Designing a minibinder against UPF0250 protein HMPREF0551_2012

The target is the bacterial UPF0250 protein HMPREF0551_2012.

Target sequence: MTDPKHPEHLTNEAVPAEPSAVDPLQFPMEFPLKVMGKNEPGFTETIADVLGRHIADFDPKTLDVRHSKGGNYLSLTATFTAHSRQQLDDLYRELSALPQVSYLI

Starting binder sequence: QLPFFGSAYGQNLLRLLFESAERHFYGAKDEAEKKEFLRMVYQDFRKYPEYIDFLEKHFPDFSAEMKRILSQ

The predicted pose of the binder on its target:
Amino acid sequence: MTDPKHPEHLTNEAVPAEPSAVDPLQFPMEFPLKVMGKNEPGFTETIADVLGRHIADFDPKTLDVRHSKGGNYLSLTATFTAHSRQQLDDLYRELSALPQVSYLI
Amino acid sequence: QLPFFGSAYGQNLLRLLFESAERHFYGAKDEAEKKEFLRMVYQDFRKYPEYIDFLEKHFPDFSAEMKRILSQ
């Protein structure tokens, strides 16, 4: 039971409560999601539909739409409140599975 | 927002995102389309050396192609 690398007398009162930015995610959080794909009919509508199924208060009018310099790509940015890691995992899994999606961040 | 990708969760997600970008890059039909795609992708992370370092370490061939094409 004794582990000399992890002493059992940690005092939370003396340690700042701020977690490392590397590991812990704290929800809810404002999350910017960017989706890029070829500029083809129905792309924005397809992405908005997926977002609306995963984001309870999603308003497609808040999507920021940008075109690449040559016009061949669209970049859509959605900023929303993420409520859990599972919500993000499910959203990215569904978006990345779409053949229309070239890039996510 | 971008510091989010510095976490262990964010690092794993960043790997998945670059895998997708790499797939679409090599699937593009010509060099002009590749260049246009890479310019958009690069705008997102050029200000964050951590993302560039991650790309070079985990996607060295893709990183080399990106540098070659964007320098033209």

All structures and outcomes here are computed predictions, plausible but untested by experiment.

(1) The first mutant changes the binder by Ser7→Asn, Asn12→Lys, His24→Val and Asp44→Lys. Ser7 touches target Asp23, Asn12 has no steady partner, His24 rests on target Ser102, and Asp44 forms a salt bridge with target Lys34. The mutant underperforms in silico, so the starting design remains the template, the best design so far. The model cannot place the mutant reliably. Repulsion between the new Lys44 and target Lys34 is a plausible cause, though any of the mutations could contribute.

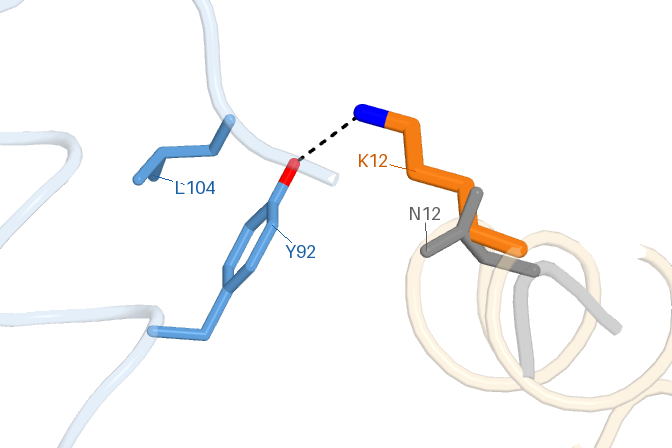
Asn12→Lys with the old binder overlaid on the new pose, showing the old side chain in gray, the new one in orange, and target Tyr92 and Leu104 in blue. Each close-up shows one of several predicted models, with close polar atoms joined by dashes; some don't hold up in repeat predictions, and the text doesn't count them.

(2) Ser7→Met replaces the small loop residue beside target Asp23 with a longer, nonpolar one. The mutation is computed to be neutral and is not kept. The binder shifts: Met7 only grazes target Pro24, and binder Ala8 takes over from Phe4 against target Leu25. Contacts seem to be traded without net benefit.

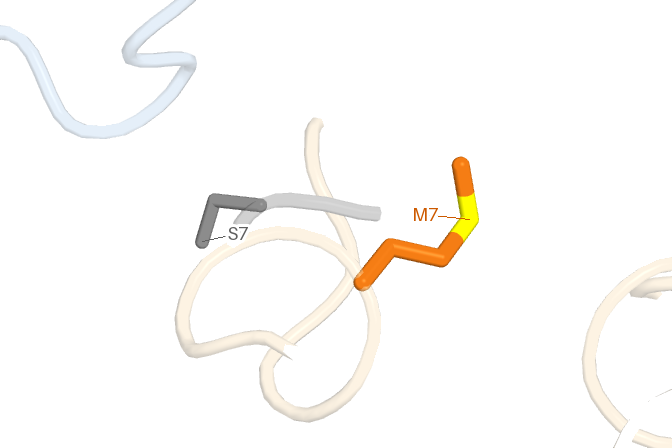
Ser7→Met, with the old binder overlaid on the new pose and no target residue near enough to draw.

(3) Gln1→Lys alters the binder's first residue, which just brushes target Pro32. In silico, the mutant matches the template, which stays unchanged. Lys1 finds no lasting partner, and some contacts come and go elsewhere. This terminal side chain probably matters little.

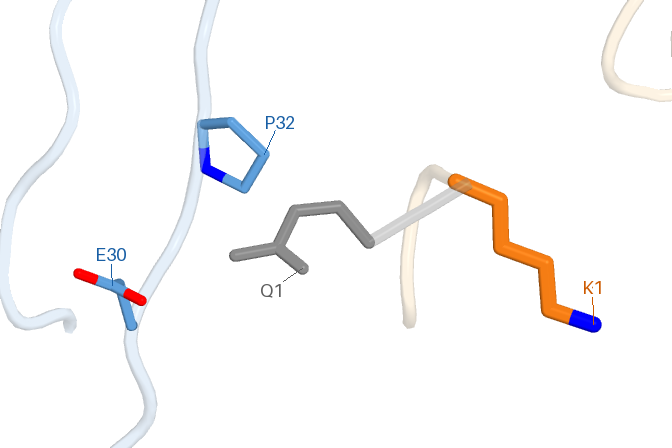
Gln1→Lys, with target Glu30 and Pro32.

(4) Glu36→Lys reverses a charge in binder helix 3. Glu36 nestles against a target loop, hydrogen bonding to its Ser68 and Asn72 and to the backbone of Gly70, Gly71 and Asn72. The change is computed to be unfavorable, and Glu36 stays. No dependable binding pose emerges. A carboxylate can accept hydrogen bonds from backbone NH groups, whereas a charged lysine only donates them, so the mutation likely removes an anchor.

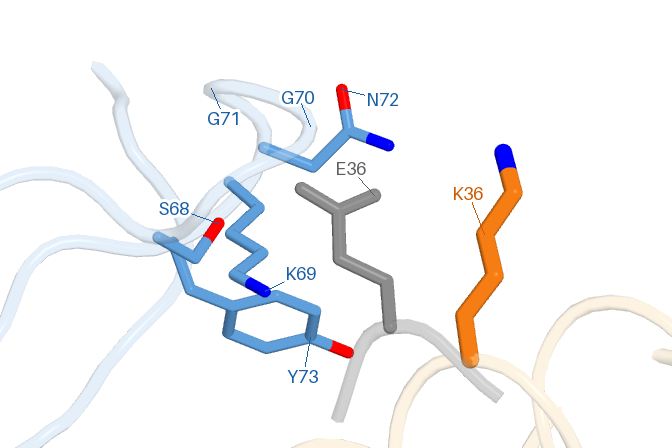
Glu36→Lys, with the target stretch from Ser68 to Tyr73.

(5) Leu17→Phe puts an aromatic ring in binder helix 2, where leucine touches target Tyr92, Leu104 and Ile105. This mutant outperforms the template in silico by a wide margin and replaces it. Phe17 lies against target Tyr103, Leu104 and Ile105. Target Tyr103 also gains packing from binder Ser20 and hydrogen bonds with the backbone of Met40 and Val41, while losing its packing with Ala21. The larger ring probably seats the binder better along this strand, outweighing the lost salt bridge from Asp44 to target Lys34.

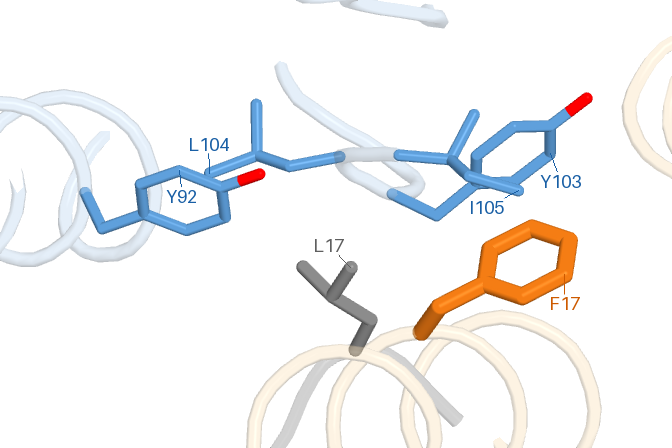
Leu17→Phe, with target Tyr92, Tyr103, Leu104 and Ile105.

(6) Leu13→Tyr introduces a ring one helical turn away, where leucine leans on target Tyr92. The mutant underperforms in silico and is dropped. Tyr13 keeps that contact and adds a hydrogen bond to target Asp89, but binder Phe17 loses target Tyr103, and Phe4 and Tyr9 lose target Met29 and Leu88, respectively. The extra bulk may disturb neighboring packing more than a hydrogen bond can repay.

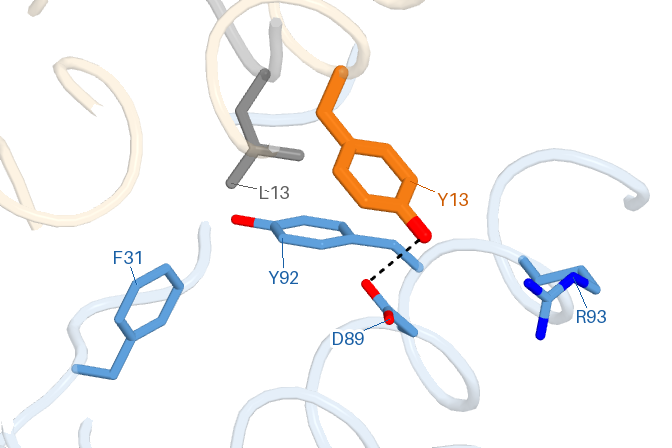
Leu13→Tyr, with target Phe31, Asp89, Tyr92 and Arg93.

(7) Leu2→Ala, Pro3→Arg, His24→Gln and Met40→His come together. Leu2 and Pro3 have no steady contacts, His24 meets target Tyr73 and Ser102, and Met40 lies among target Met36, His67, Ser68, Tyr73 and Ser75. The set is computed to be strongly unfavorable, and the template stands. Gln24 hydrogen bonds to target Ser102 and His40 to target Arg66, but binder Val41 loses its bond to target Tyr103, and Asp44 its packing on target Tyr103 and Ile105. A rigid, polar histidine may fit less well than flexible methionine, although its effect is not isolated.

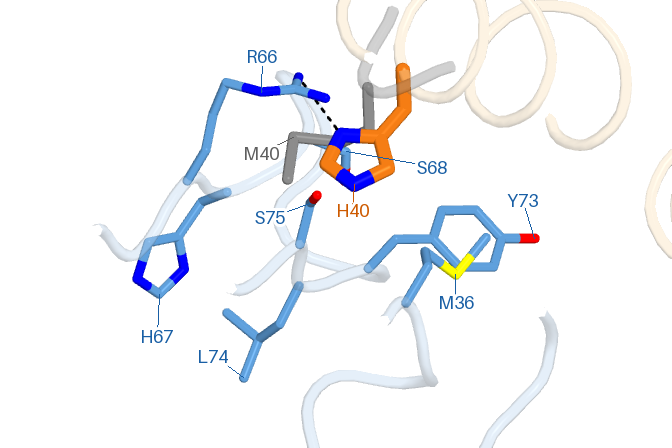
Met40→His, with target Met36, Arg66 to Ser68, and Tyr73 to Ser75.

(8) This mutant carries Pro3→Phe, Tyr9→Leu, Leu13→Tyr and Lys35→Asp. Tyr9 touches target Leu25, Arg85 and Leu88 and hydrogen bonds to Asp89, Leu13 meets target Tyr92, and the other two lack steady partners. It underperforms the template in silico and is set aside. Leu9 reaches only target Leu25 and Arg85, while Tyr13 hydrogen bonds to target Asp89 and the Leu88 backbone. Phe3 and Asp35 make little or no contact. Tyr13 is already unfavorable alone, so the cost of shortening residue 9 is uncertain.

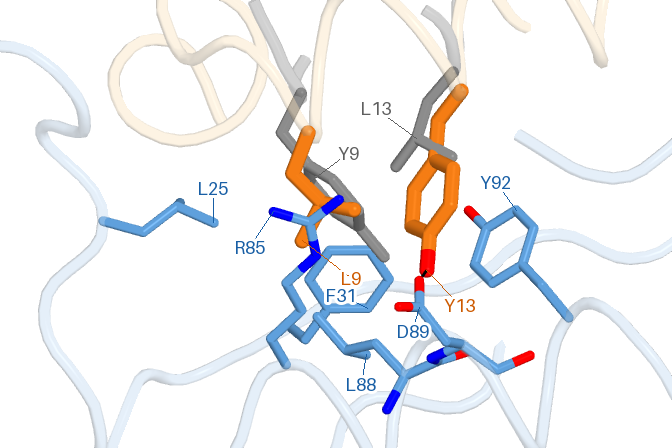
Tyr9→Leu and Leu13→Tyr, with target Leu25, Phe31, Arg85, Leu88, Asp89 and Tyr92.

(9) Next come Asn12→Lys, His24→Ala, Arg39→Glu and Phe45→Ile. His24 hydrogen bonds to target Tyr73 and touches Ser102, Arg39 and Phe45 skim target Lys69 and Ile105, respectively, and Asn12 has no regular partner. The combination is computed to be favorable, and all four mutations enter the template. Ala24 retains only target Ser102, so histidine's hydrogen bond appears dispensable, and Ile45 still skims target Ile105. Lys12 brushes target Asp89, and Glu39 target Lys69. These opposite charges may help, but such faint contacts do not settle which mutation matters.

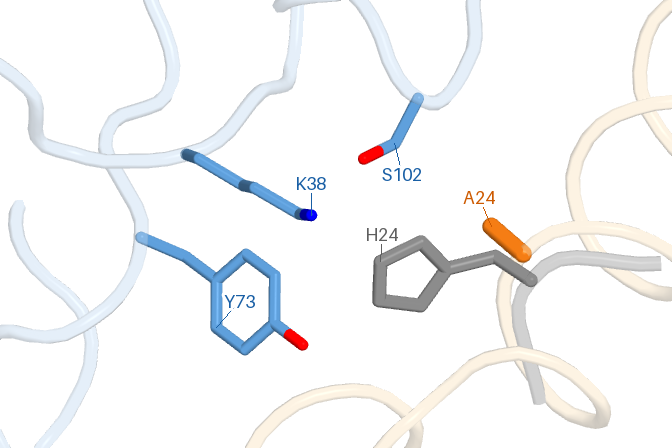
His24→Ala, with target Lys38, Tyr73 and Ser102.

(10) Gly6→Trp and Tyr9→Met are joined by Ala21→Tyr and Glu36→Asn. Gly6 has no steady contact and Ala21 grazes target Ser102 and Tyr103, while Tyr9 bonds to target Asp89 and Glu36 to the target loop around Gly70. In silico the mutant underperforms badly, leaving the template in place. Its position on the target is uncertain. Asparagine, shorter than glutamate and uncharged, may fail to hold the loop, though the other changes could also be responsible.

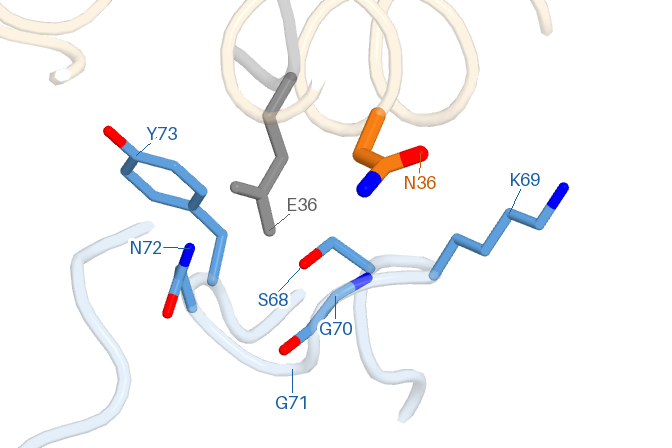
Glu36→Asn, with target residues Ser68 through Tyr73.

(11) Ala8→Phe, Tyr9→Ser, Phe37→Trp and Met40→Phe redistribute the binder's aromatic rings. Phe37 sits among target Met36, Tyr73, Ser102 and Tyr103, and Met40 shares target Met36. Tyr9 spans target Leu25 and the helix bearing Asp89, while Ala8 has no steady partner. The result is computed to be highly unfavorable and is discarded. The binder shifts, with Trp37 touching only target Tyr73 and Ser9 bonding to target Arg85. Phe40 lacks the backbone bond to target Tyr103, and Phe17 leaves target Tyr103 and Ile105. Two enlarged side chains in helix 3 may pry the binder from its seat.

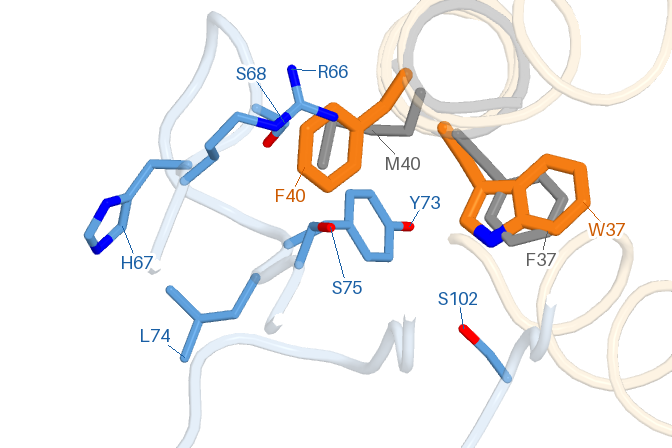
Met40→Phe and Phe37→Trp, with target Arg66 to Ser68, Tyr73 to Ser75, and Ser102.

(12) Gly6→Arg, Leu13→Tyr, Met40→Phe and Asp44→Gly are combined. In the template, Asp44 touches target Lys34 and Ile105, hydrogen bonds to target Tyr103 and forms a salt bridge with target Arg66. Leu13 meets target Tyr92, Met40 covers the strands around target Met36, and Gly6 has no lasting contact. The mutant greatly underperforms in silico and is not kept. Tyr13 again bonds to target Asp89, but Gly44 merely grazes target Ile105, and binder residues 40, 41 and 44 all lose their hydrogen bonds to target Tyr103. Dismantling this network probably adds to the cost of Tyr13.

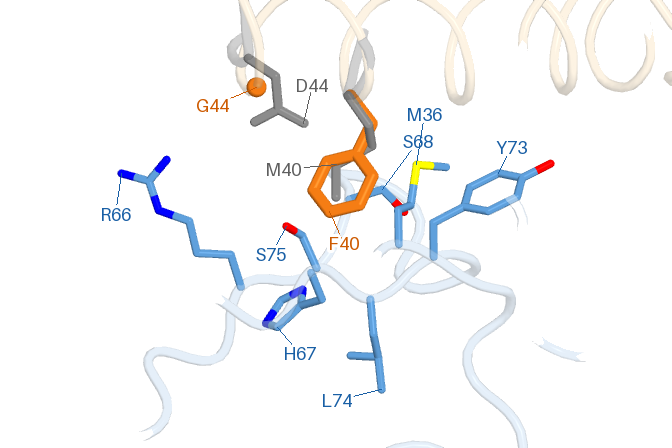
Met40→Phe and Asp44→Gly, with target Met36, Arg66 to Ser68, and Tyr73 to Ser75.

(13) Gln43→Glu, Arg46→Glu, Lys47→Asp and Tyr48→His make the end of binder helix 3 and the following loop more acidic. Only Gln43 reaches the target, lightly, at its Arg66. The computed effect is negligible, so the template is retained. Glu43 forms a salt bridge with target Arg66, while the loop residues remain unengaged. The bridge may add little because binder Asp44 already pairs with that arginine.

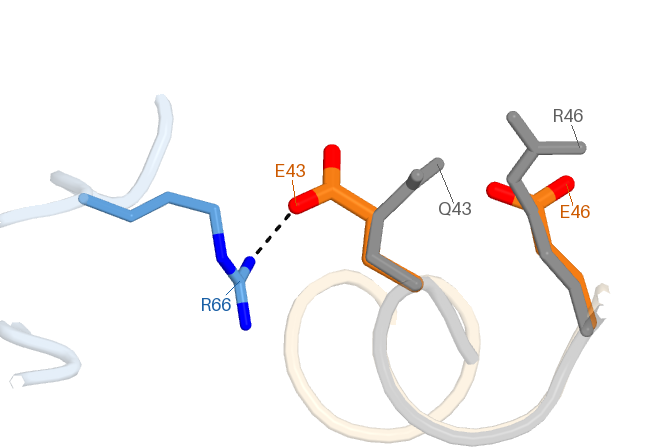
Gln43→Glu and Arg46→Glu, with target Arg66.

(14) Leu13→Arg, Ala21→Lys, Glu36→Arg and Asp44→Glu install long, charged side chains. Leu13 touches target Tyr92, Ala21 skims target Ser102 and Tyr103, Glu36 holds the target loop, and Asp44 pairs with target Arg66. This set is computed to be very unfavorable and is dropped. The model finds no reliable arrangement for the complex. Arginine at 36 likely shares lysine's inability to accept the loop's hydrogen bonds, and a charge at 13 may also spoil nonpolar packing.

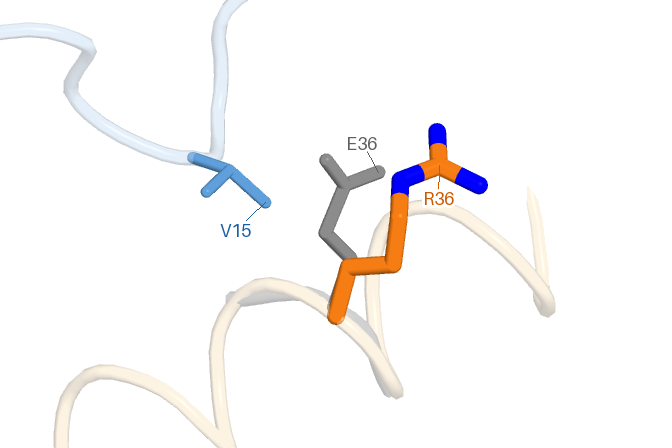
Glu36→Arg and target Val15, with the old binder overlaid on the new pose.

(15) Gly6→Arg and Ser7→Asn accompany Tyr9→Leu and Met40→Leu. Gly6 and Ser7 make little or no contact, Tyr9 touches target Leu25, Arg85, Leu88 and Asp89, and Met40 touches target Met36, Arg66, His67, Ser68 and Ser75. The mutant underperforms in silico, and the template holds. Arg6 brushes target Asp23, and Asn7 settles against target Asp23 and Leu25. However, Leu9 loses target Leu88 and Asp89, and Leu40 gains target Tyr73 but gives up Arg66, His67 and Ser75. Leucine may lack the reach for either site.

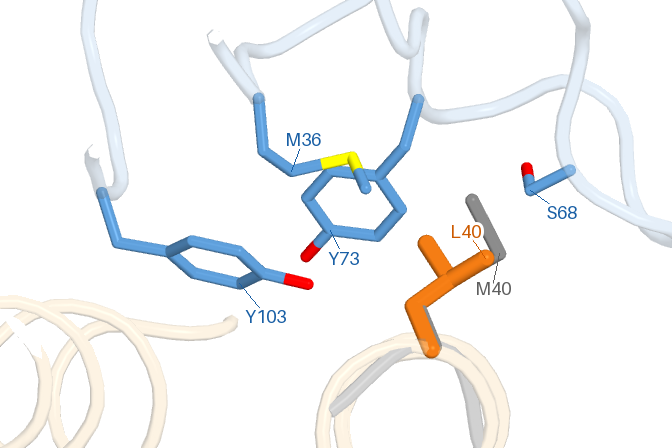
Met40→Leu and target Met36, Ser68, Tyr73 and Tyr103, with the old binder overlaid on the new pose.

(16) Phe37→Lys replaces the ring lying among target Met36, Tyr73, Ser102 and Tyr103 with a flexible, charged chain. The mutation is computed to be unfavorable, so Phe37 stays. Lys37 keeps only target Tyr73, which in turn loses its hydrogen bond and packing with binder Glu33. This patch seems to need a broad nonpolar face that lysine cannot supply.

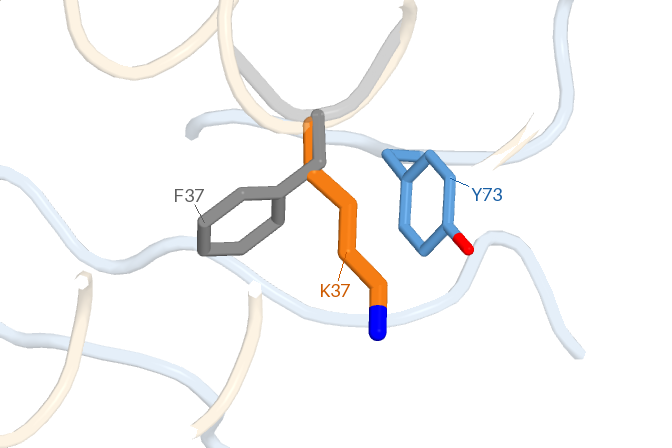
Phe37→Lys, with target Tyr73.

The best design overall is mutant 9, which carries Leu17→Phe together with Asn12→Lys, His24→Ala, Arg39→Glu and Phe45→Ile. It far outperforms the starting design in silico, and its interface is predicted with confidence.

Final binder sequence: QLPFFGSAYGQKLLRLFFESAERAFYGAKDEAEKKEFLEMVYQDIRKYPEYIDFLEKHFPDFSAEMKRILSQ

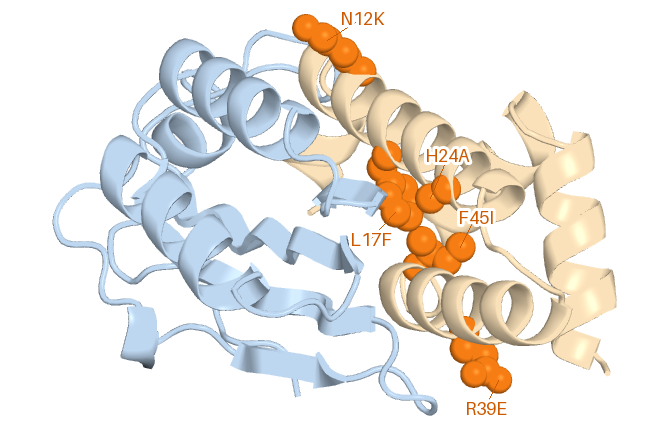
The whole final complex, with the target in pale blue, the binder in pale orange, and side chains that differ from the start as orange spheres.

For this target, the predictions favor a nonpolar binder face flanked by acidic anchors. Single mutations give the clearest evidence: phenylalanine at 17 against target Tyr103 and Ile105, phenylalanine at 37 over target Met36 and Tyr73, leucine at 13 against target Tyr92, and glutamate at 36 to accept hydrogen bonds from the target's Ser68 to Asn72 loop. Combined mutations suggest, less firmly, keeping tyrosine at 9 to reach target Asp89, flexible methionine at 40 across the strands, and aspartate at 44 beside target Arg66 and Tyr103.

The predictions tolerate the changes tried at binder positions 1, 43 and 46 to 48, as well as methionine at 7 and alanine at 24. They disfavor a positive charge at 36, lysine at 37 and tyrosine at 13, and more generally any new hydrogen bond that comes at the expense of the packing around target Tyr103.